# Side-chain swaps in a nanobody against a HAD family phosphatase

The target was a HAD family phosphatase from Bacteroidota, possibly one domain of a longer protein. Enzymes of this family typically remove phosphate groups using an active-site aspartate.

The site combined a greasy patch of phenylalanine, tryptophan and methionine with acidic loops and neighboring helices rich in charged side chains. The binder, a 116-residue nanobody, met it mainly through its third binding loop, CDR3, with help from its other loops and framework. All structures and outcomes here were computed, and none was measured in an experiment.

Target sequence: MQPVKNIIFDLGGVILNLDFAAAEKAFHEIGFEDFKDVFAGGHVTSFIKDYEVGIIDDDQFVKEIRNLTKQQNDDQLAIAAWNAMLVDFPKERVAFIKTLKKKYRLFLFSNTNAIHLRSFRKTFSETFEREIFDELFEKAYYSHEIKLRKPAKEAFDFVVKDAGLDASETLFIDDMLVNVEGAREAGLQAVQVTPGKSMLDLGL

Starting nanobody: EVQLQASGGGLVQAGGSLRLSCAASRSIFSGIVSGWYRQAPGKQRELVASITGDGSTKYPDSVKGRFAISRDNAENTVYLQMNSLKPEDTAVYYCNTAGFLDIQFWGQGTQVTVSS

Here is the predicted structure of the unmutated complex.
Amino acid sequence: MQPVKNIIFDLGGVILNLDFAAAEKAFHEIGFEDFKDVFAGGHVTSFIKDYEVGIIDDDQFVKEIRNLTKQQNDDQLAIAAWNAMLVDFPKERVAFIKTLKKKYRLFLFSNTNAIHLRSFRKTFSETFEREIFDELFEKAYYSHEIKLRKPAKEAFDFVVKDAGLDASETLFIDDMLVNVEGAREAGLQAVQVTPGKSMLDLGL
Amino acid sequence: EVQLQASGGGLVQAGGSLRLSCAASRSIFSGIVSGWYRQAPGKQRELVASITGDGSTKYPDSVKGRFAISRDNAENTVYLQMNSLKPEDTAVYYCNTAGFLDIQFWGQGTQVTVSS
Repeated sequence: MQPVKNIIFDLGGVILNLDFAAAEKAFHEIGFEDFKDVFAGGHVTSFIKDYEVGIIDDDQFVKEIRNLTKQQNDDQLAIAAWNAMLVDFPKERVAFIKTLKKKYRLFLFSNTNAIHLRSFRKTFSETFEREIFDELFEKAYYSHEIKLRKPAKEAFDFVVKDAGLDASETLFIDDMLVNVEGAREAGLQAVQVTPGKSMLDLGL
Repeated sequence: EVQLQASGGGLVQAGGSLRLSCAASRSIFSGIVSGWYRQAPGKQRELVASITGDGSTKYPDSVKGRFAISRDNAENTVYLQMNSLKPEDTAVYYCNTAGFLDIQFWGQGTQVTVSS
């Protein structure tokens, strides 16, 4: 196994805390009850996929959310429900990333969307006295901007090539095992942050 | 709430076959990717088969040609056909489906034991 020189972080569940129950509750309060079924790839998932890879814009996405809530006319309620899963950045994780910058080239690769991106960048800036989230990394890769998502091998291939990395010397960190396996298929080293653990427990 | 129920494990002689089933309480297997994973004692959980929403399949070299994943959307079920079983295939087998926004569901494991 090659020594690690580069680290690619996932965002949600690794750096940023998420609360899917909060999102489910928020959608219920605006008239939609089956949040997890929809987002697990059930009957009405095509616009979510399209948004996550940048095919549709914010206005079209919000319209689709309102359609699920049956005549909800308030865009801000839909956006608030969508953002409700985004919680906070634990200060110890951010401090740890800053120490790693002296030893590794650091990157981010997140399956995300434009509405969430604006929200968690704002949350970060408010938490860390006007610091800029993306500046933690040499480069941050967002699925809706590169039009590729984990766990596809070609998405990892794109990130490695664009960043000028050697995959065999690059460690990918994610809480989802399917994404860890996707990175391994692309030749990266990879480790899962398992339930009840954090990135601080990985021995870096 | 979506629930996954894995079944079909058991004790089998080396060279034998088993068919595992993963039944979902709702129609969710046509999403992004579903799969089977295994974990032997003291080992990390590892992928053994995956199937995408459009039906593409992948297998690691350790099981390729011996294991086959399939899906029946009408029955909300994903299967793993395991042939030519070896003692090193002994593990708890888990099914999984992964959707958008990193939302995923895991089944309870089913034990497969392959005796020599």

Residues are numbered sequentially along each chain, without an antibody numbering scheme.

## Trial 1: Ala98 to Tyr

The binder's Ala98, in CDR3, only grazed the target's Met176 and Val178. Swapping it for Tyr was likely a setback for predicted binding. The variant could not be placed reliably on the target, perhaps because a ring needed more room than the methyl group had occupied.

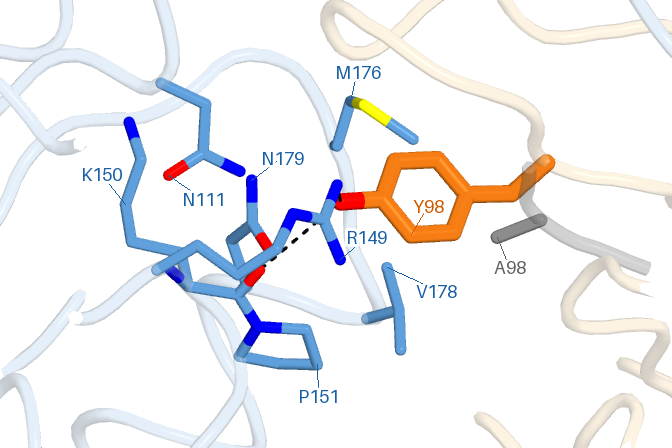
Ala98 to Tyr, with the old side chain gray, the new one orange, and target residues, including Met176 and Val178, blue. Each close-up shows one of several predicted models, with close polar atoms joined by dashes; the discussion ignores those that don't recur across predictions.

## Trial 2: Asp102 to Glu and Ile103 to Asn

In CDR3, Asp102 rested on the target's Met176, near the like charges of Asp10, Asp174 and Asp175. The binder's Ile103 lay against the target's Phe20, Phe35 and Phe39. Swapping them for Glu and Asn probably left the binder holding far less tightly, as modelled. No dependable arrangement emerged. A polar amide suits aromatic rings poorly, and a longer acid might have worsened repulsion, but either swap could have been responsible.

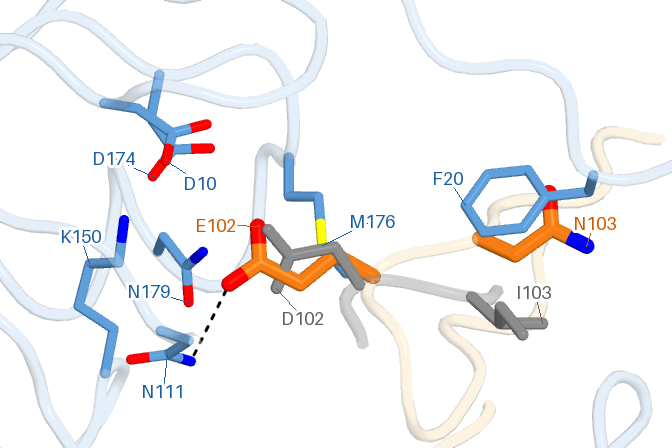
Asp102 to Glu and Ile103 to Asn, with the target's Asp10, Phe20, Asp174 and Met176.

## Trial 3: Phe100 to Val

The binder's Phe100 pressed against the target's Thr45, Ile48 and Lys49 and shared a backbone hydrogen bond with Phe39. Carrying Val instead, the binder was predicted to outperform the starting design, and it became the best design so far.

Val100 lost that hydrogen bond but kept the packing and also reached the target's Glu52. The binder's Leu101 gained a backbone hydrogen bond to Glu52, while its Lys58 stopped packing on the target's Glu185. The smaller side chain may have let the loop settle more comfortably against the helix.

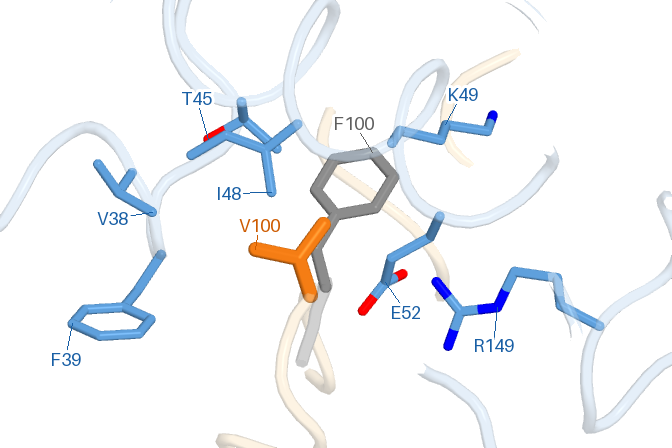
Phe100 to Val, with the target's Phe39, Thr45, Ile48, Lys49 and Glu52.

## Trial 4: Ile103 to His

The binder's Ile103 now sat against the target's Phe20 and Phe39. Its swap to His was likely a large setback in computed binding. His touched the same rings, although the binder's Ile32 lost contact with the target's Lys49. Contacts alone hardly explained so large a drop. Burying a polar side chain on a greasy surface plausibly cost energy, which would also fit the Asn variant.

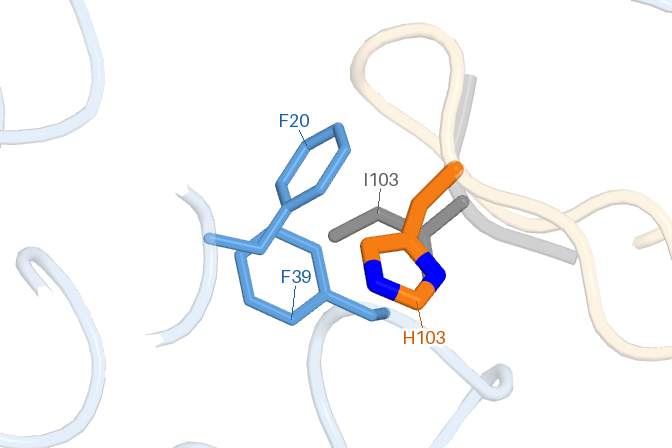
Ile103 to His, with the target's Phe20 and Phe39.

## Trial 5: Val100 to His, Leu101 to His and Asp102 to Tyr

The binder's Val100 lay along the target's helix from Thr45 to Glu52, Leu101 touched Trp82 and Met85 and bonded to Glu52, and Asp102 rested on Met176. With His, His and Tyr in their places, the binder was expected to hold the target far less tightly.

The whole nanobody shifted. His101 hydrogen-bonded to the target's Glu52 but left Trp82 and Met85, and Tyr102 reached Leu18, Met85 and His116. The framework's Tyr37 and Arg45 came off the target's Leu177. New contacts apparently did not repay the lost hydrophobic packing, though no single swap could be blamed.

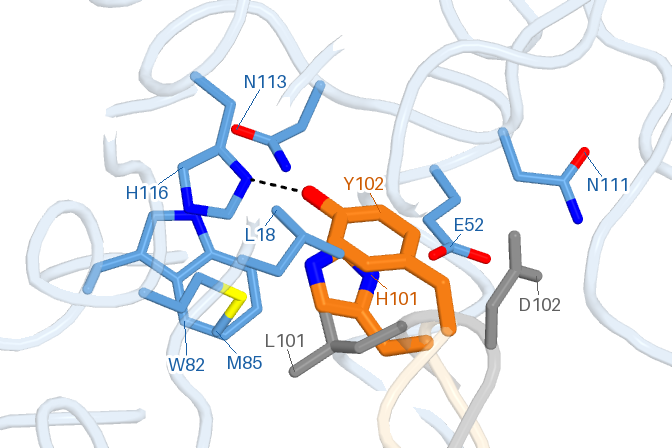
Asp102 to Tyr and Leu101 to His, with the target's Leu18, Glu52, Trp82, Met85 and His116.

## Trial 6: Phe105 to Trp

Phe105, at the end of CDR3, leaned on the target's Phe39. With Trp there, the binder roughly matched the best design so far in predicted binding, and the swap was not kept. The larger ring also touched the target's Ala40, and the binder's Lys58 again packed on Glu185. This position seemed to tolerate extra bulk without rewarding it.

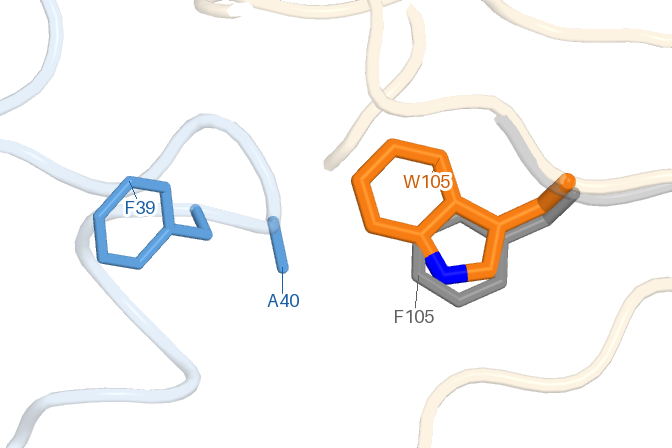
Phe105 to Trp, with the target's Phe39 and Ala40.

## Trial 7: Ser27 to Thr, Val33 to Asn and Asp102 to Tyr

In CDR1, Ser27 brushed the target's Ala40 and Gly41, and Val33 touched Val178. The binder's Asp102 still lay on Met176 beside the target's aspartates. Swapping them for Thr, Asn and Tyr was likely a major setback for predicted binding. The complex had no trustworthy pose. Losing a greasy contact at 33 or crowding position 102 might have contributed, but the trial could not separate the causes.

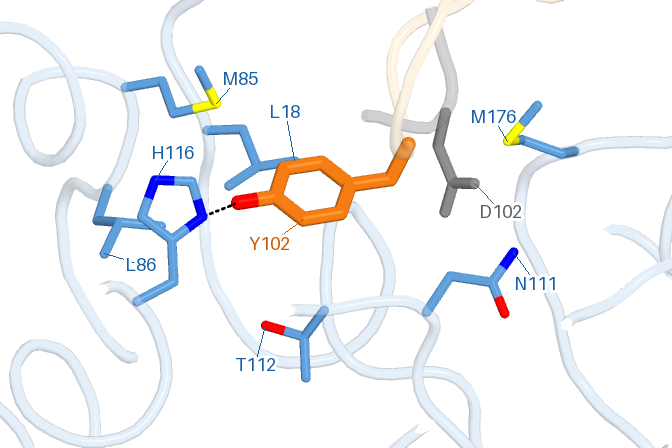
Asp102 to Tyr, with the target's Leu18, Met85, Asn111, His116 and Met176.

## Trial 8: Ser27 to Thr

Here the binder's Ser27, with its faint touch on the target's Ala40 and Gly41, was swapped alone. Thr probably left the binder less tightly bound in the prediction. It made no lasting target contact, and so small a change in contacts did not explain the result. The drop was milder than in trial 7, suggesting that the other swaps there had added harm.

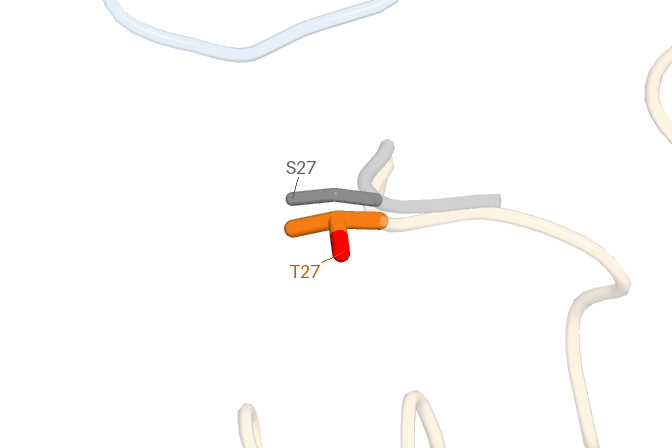
Ser27 to Thr, with no target residue near enough to be drawn.

## Trial 9: Gln104 to Glu and Phe105 to Trp

The binder's Gln104 lay on the target's Met176, and its Phe105 on Phe39. Carrying Glu and Trp, the binder was predicted to outperform the best design so far, and both swaps were carried forward.

Glu104 stayed on Met176, Trp105 added the target's Ala40, and the binder's Lys58 regained its packing on Glu185. Since Trp105 alone had been a wash, the gain pointed to Glu104, by itself or together with Trp105. No new salt bridge appeared to explain it.

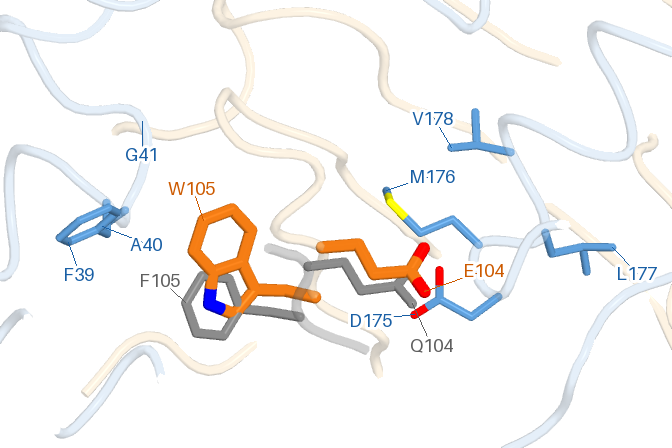
Phe105 to Trp and Gln104 to Glu, with the target's Phe39, Ala40 and Met176.

## Trial 10: Ile28 to Leu, Ala98 to Glu and Leu101 to Ser

The binder's Ile28 touched the target's Ala40, and Ala98 skimmed Met176 and Val178. Its Leu101 nestled against Phe39, Trp82 and Met85, with a backbone bond to Glu52. Swapping them for Leu, Glu and Ser was likely a severe setback in modelled binding. No convincing complex formed. Ser would leave the greasy patch largely uncovered, and Glu, like Tyr earlier, might have been too large for position 98, but neither was tested alone.

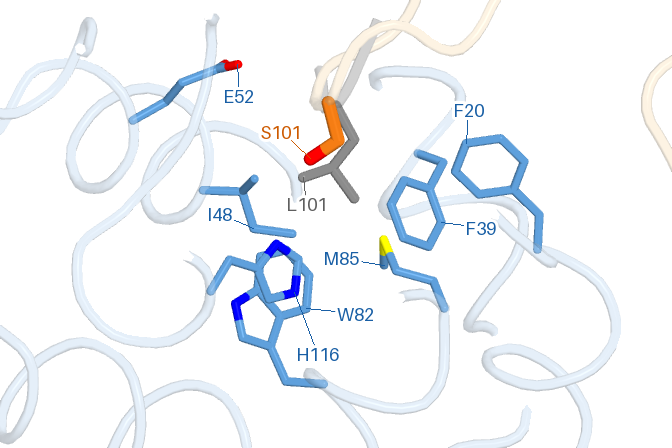
Leu101 to Ser, with the target's Phe39, Glu52, Trp82 and Met85.

## Trial 11: Ile28 to Val, Ser56 to Arg and Lys58 to Arg

The binder's Ile28 rested on the target's Ala40. In CDR2, Ser56 had no regular partner, while Lys58 formed a salt bridge with the target's Glu185. Val, Arg and Arg probably left the binder holding more tightly, by prediction, and this became the best design so far.

Val28 kept the Ala40 contact, and Arg56 just reached the target's Glu154. Arg58 preserved the salt bridge and added a hydrogen bond to the backbone of the target's Glu181. Arginine's broad, positive tip can serve several acceptors at once, which plausibly suited this acidic surface, though the credit belonged to the swaps as a group.

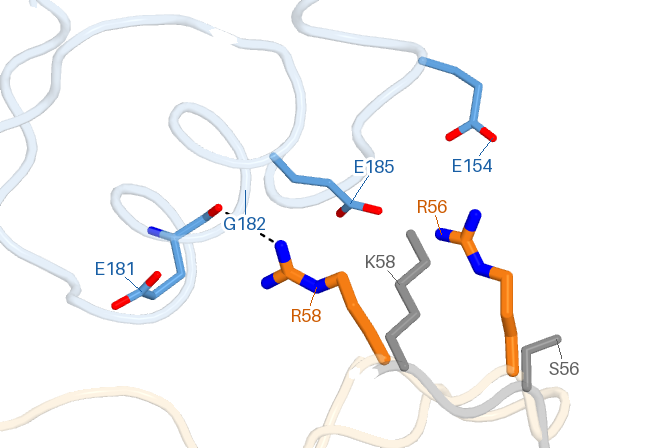
Lys58 to Arg and Ser56 to Arg, with the target's Glu154, Glu181 and Glu185.

## Trial 12: Arg56 to Tyr and Asp102 to Glu

The binder's Arg56 lightly touched the target's Glu154. Its Asp102, still on Met176 and near Asp10, now had a hydrogen bond to the target's Asn111 and a salt bridge with Arg149. With Tyr and Glu, the binder fell far below the best design so far in predicted binding.

Tyr56 found no consistent partner, and the binder's Arg58 lost its bond to Glu181. Glu102 lost both polar partners and sat near the target's Asp10 and Asp175. The longer acid may have kept the repulsion without the compensation, although losing Arg56 could also have mattered.

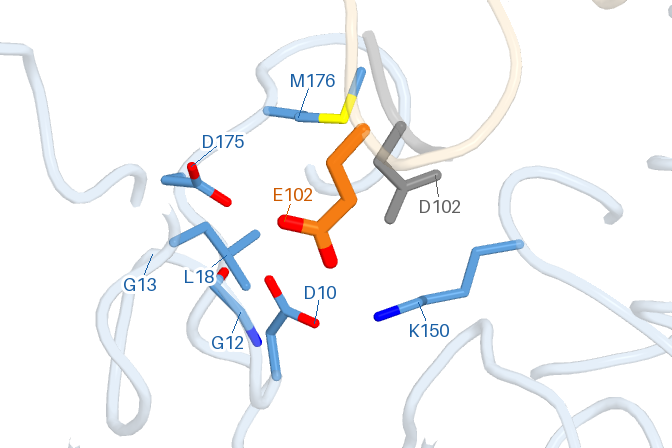
Asp102 to Glu, with the target's Asp10, Gly12, Asp175 and Met176.

## Trial 13: Ile32 to Leu and Asp102 to Asn

In CDR1, Ile32 lay against the target's Lys49 and Arg149, while the binder's Asp102 engaged Asn111 and Arg149. Swapping them for Leu and Asn was likely a setback for computed binding.

Leu32 moved to the target's Thr45. Asn102 hydrogen-bonded to the target's Asp175 and touched Leu18 and Met176, but lost Asn111 and Arg149. Removing the charge should have eased repulsion, yet both swaps gave up contact with Arg149, which may have cost more.

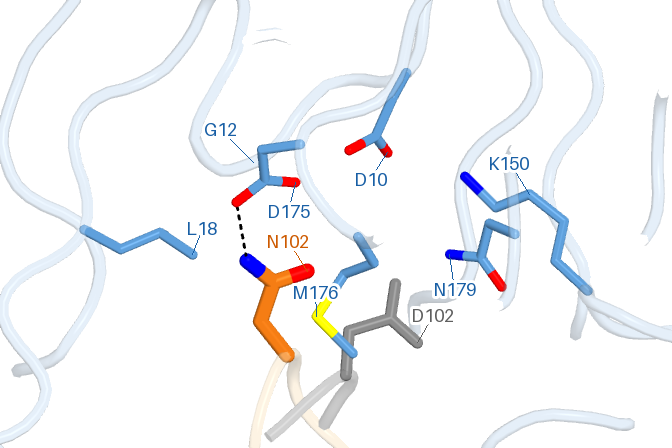
Asp102 to Asn, with the target's Asp10, Leu18, Asp175 and Met176.

## Trial 14: Arg56 to Gln and Leu101 to Phe

The binder's Arg56 was at the edge of the target's Glu154. Its Leu101 fitted against Ile48, Trp82 and Met85 and kept its backbone bond to Glu52. Gln and Phe probably left the binder far less tightly bound, as computed.

Gln56 made no stable contact. Phe101 reached the target's Phe20, Phe39 and His116 but lost Ile48 and Glu52. The binder's Asp102 also let go of Asn111, and Arg58 lost its bond to Glu181. The ring may have displaced the loop, though the swap at 56 could have shared the blame.

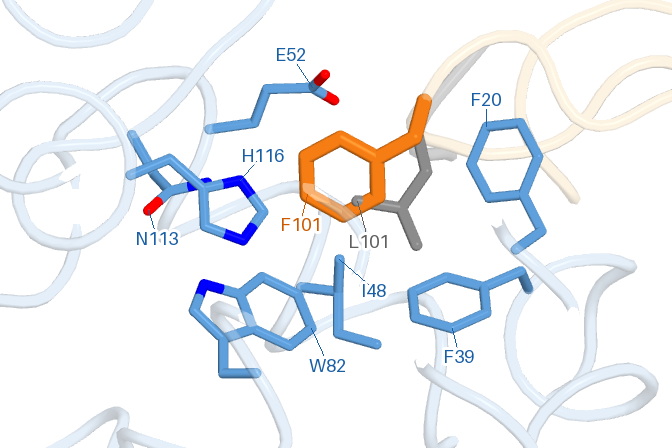
Leu101 to Phe, with the target's Phe20, Phe39, Ile48, Glu52, Trp82 and His116.

## Trial 15: Leu101 to Trp

The binder's Leu101, seated against the target's Ile48, Trp82 and Met85, was swapped alone. Carrying Trp, the binder was predicted to underperform the best design so far.

Trp101 kept Trp82, Met85 and the backbone bond to Glu52, and extended to the target's Phe20, Ala23 and Phe35. It lost Ile48, however, and the binder's Arg58 again lost its bond to Glu181. As with Phe, a wider reach did not help, suggesting that shape mattered more than hydrophobic area.

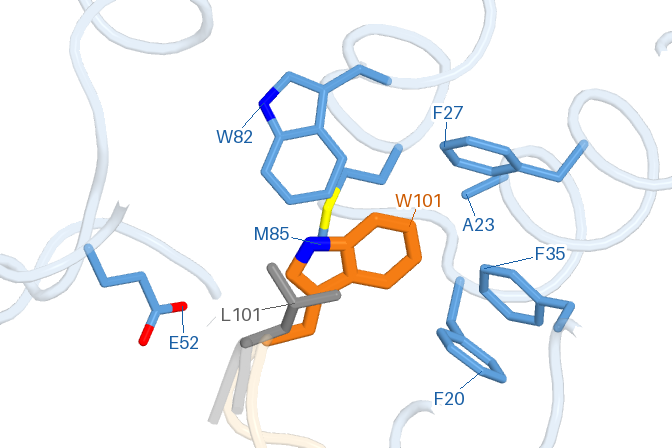
Leu101 to Trp, with the target's Phe20, Ala23, Phe35, Glu52, Trp82 and Met85.

## The resulting design

The best design overall came from trial 11 and carried Val28, Arg56, Arg58, Val100, Glu104 and Trp105. Its predicted binding was far better than that of the start, and its interface was modelled with confidence.

Final nanobody: EVQLQASGGGLVQAGGSLRLSCAASRSVFSGIVSGWYRQAPGKQRELVASITGDGRTRYPDSVKGRFAISRDNAENTVYLQMNSLKPEDTAVYYCNTAGVLDIEWWGQGTQVTVSS

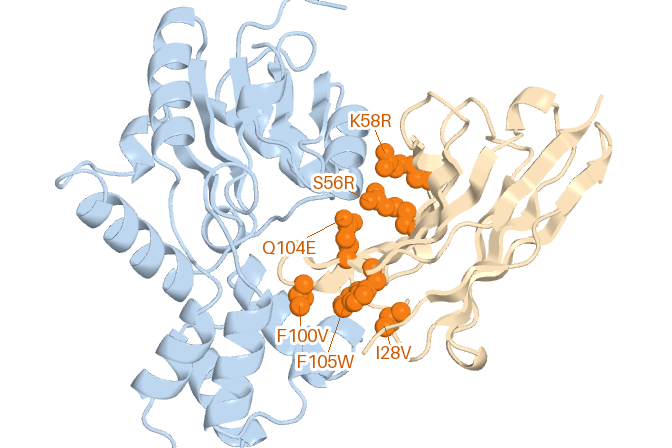
The final complex, with the target pale blue, the binder pale orange, and side chains that differ from the start as orange spheres.

## What this target wants from a binder

The predictions favored a CDR3 with modestly sized hydrophobic side chains: Val100 against the target's Thr45, Ile48 and Lys49, Leu101 against Ile48, Trp82 and Met85, and Ile103 against Phe20 and Phe39. They also appeared to favor the short acid Asp102, paired with the target's Asn111 and Arg149, although that position was never swapped alone.

Around this core, the favored design placed Glu104 on the target's Met176 and an aromatic ring at 105 on Phe39. Its framework residues Tyr37 and Arg45 covered the target's Leu177, and Leu47 met Glu181. Its CDR2 offered positive charge, with Arg58 engaging the target's Glu181 and Glu185 and Arg56 lying near Glu154.

The predictions argued against bulk at binder position 98, Thr at 27, polar side chains at 103, and large rings or polar groups at 101, with the evidence firmest where a swap was tested alone. Throughout, they favored a close fit that preserved neighboring contacts over simply touching more of the target.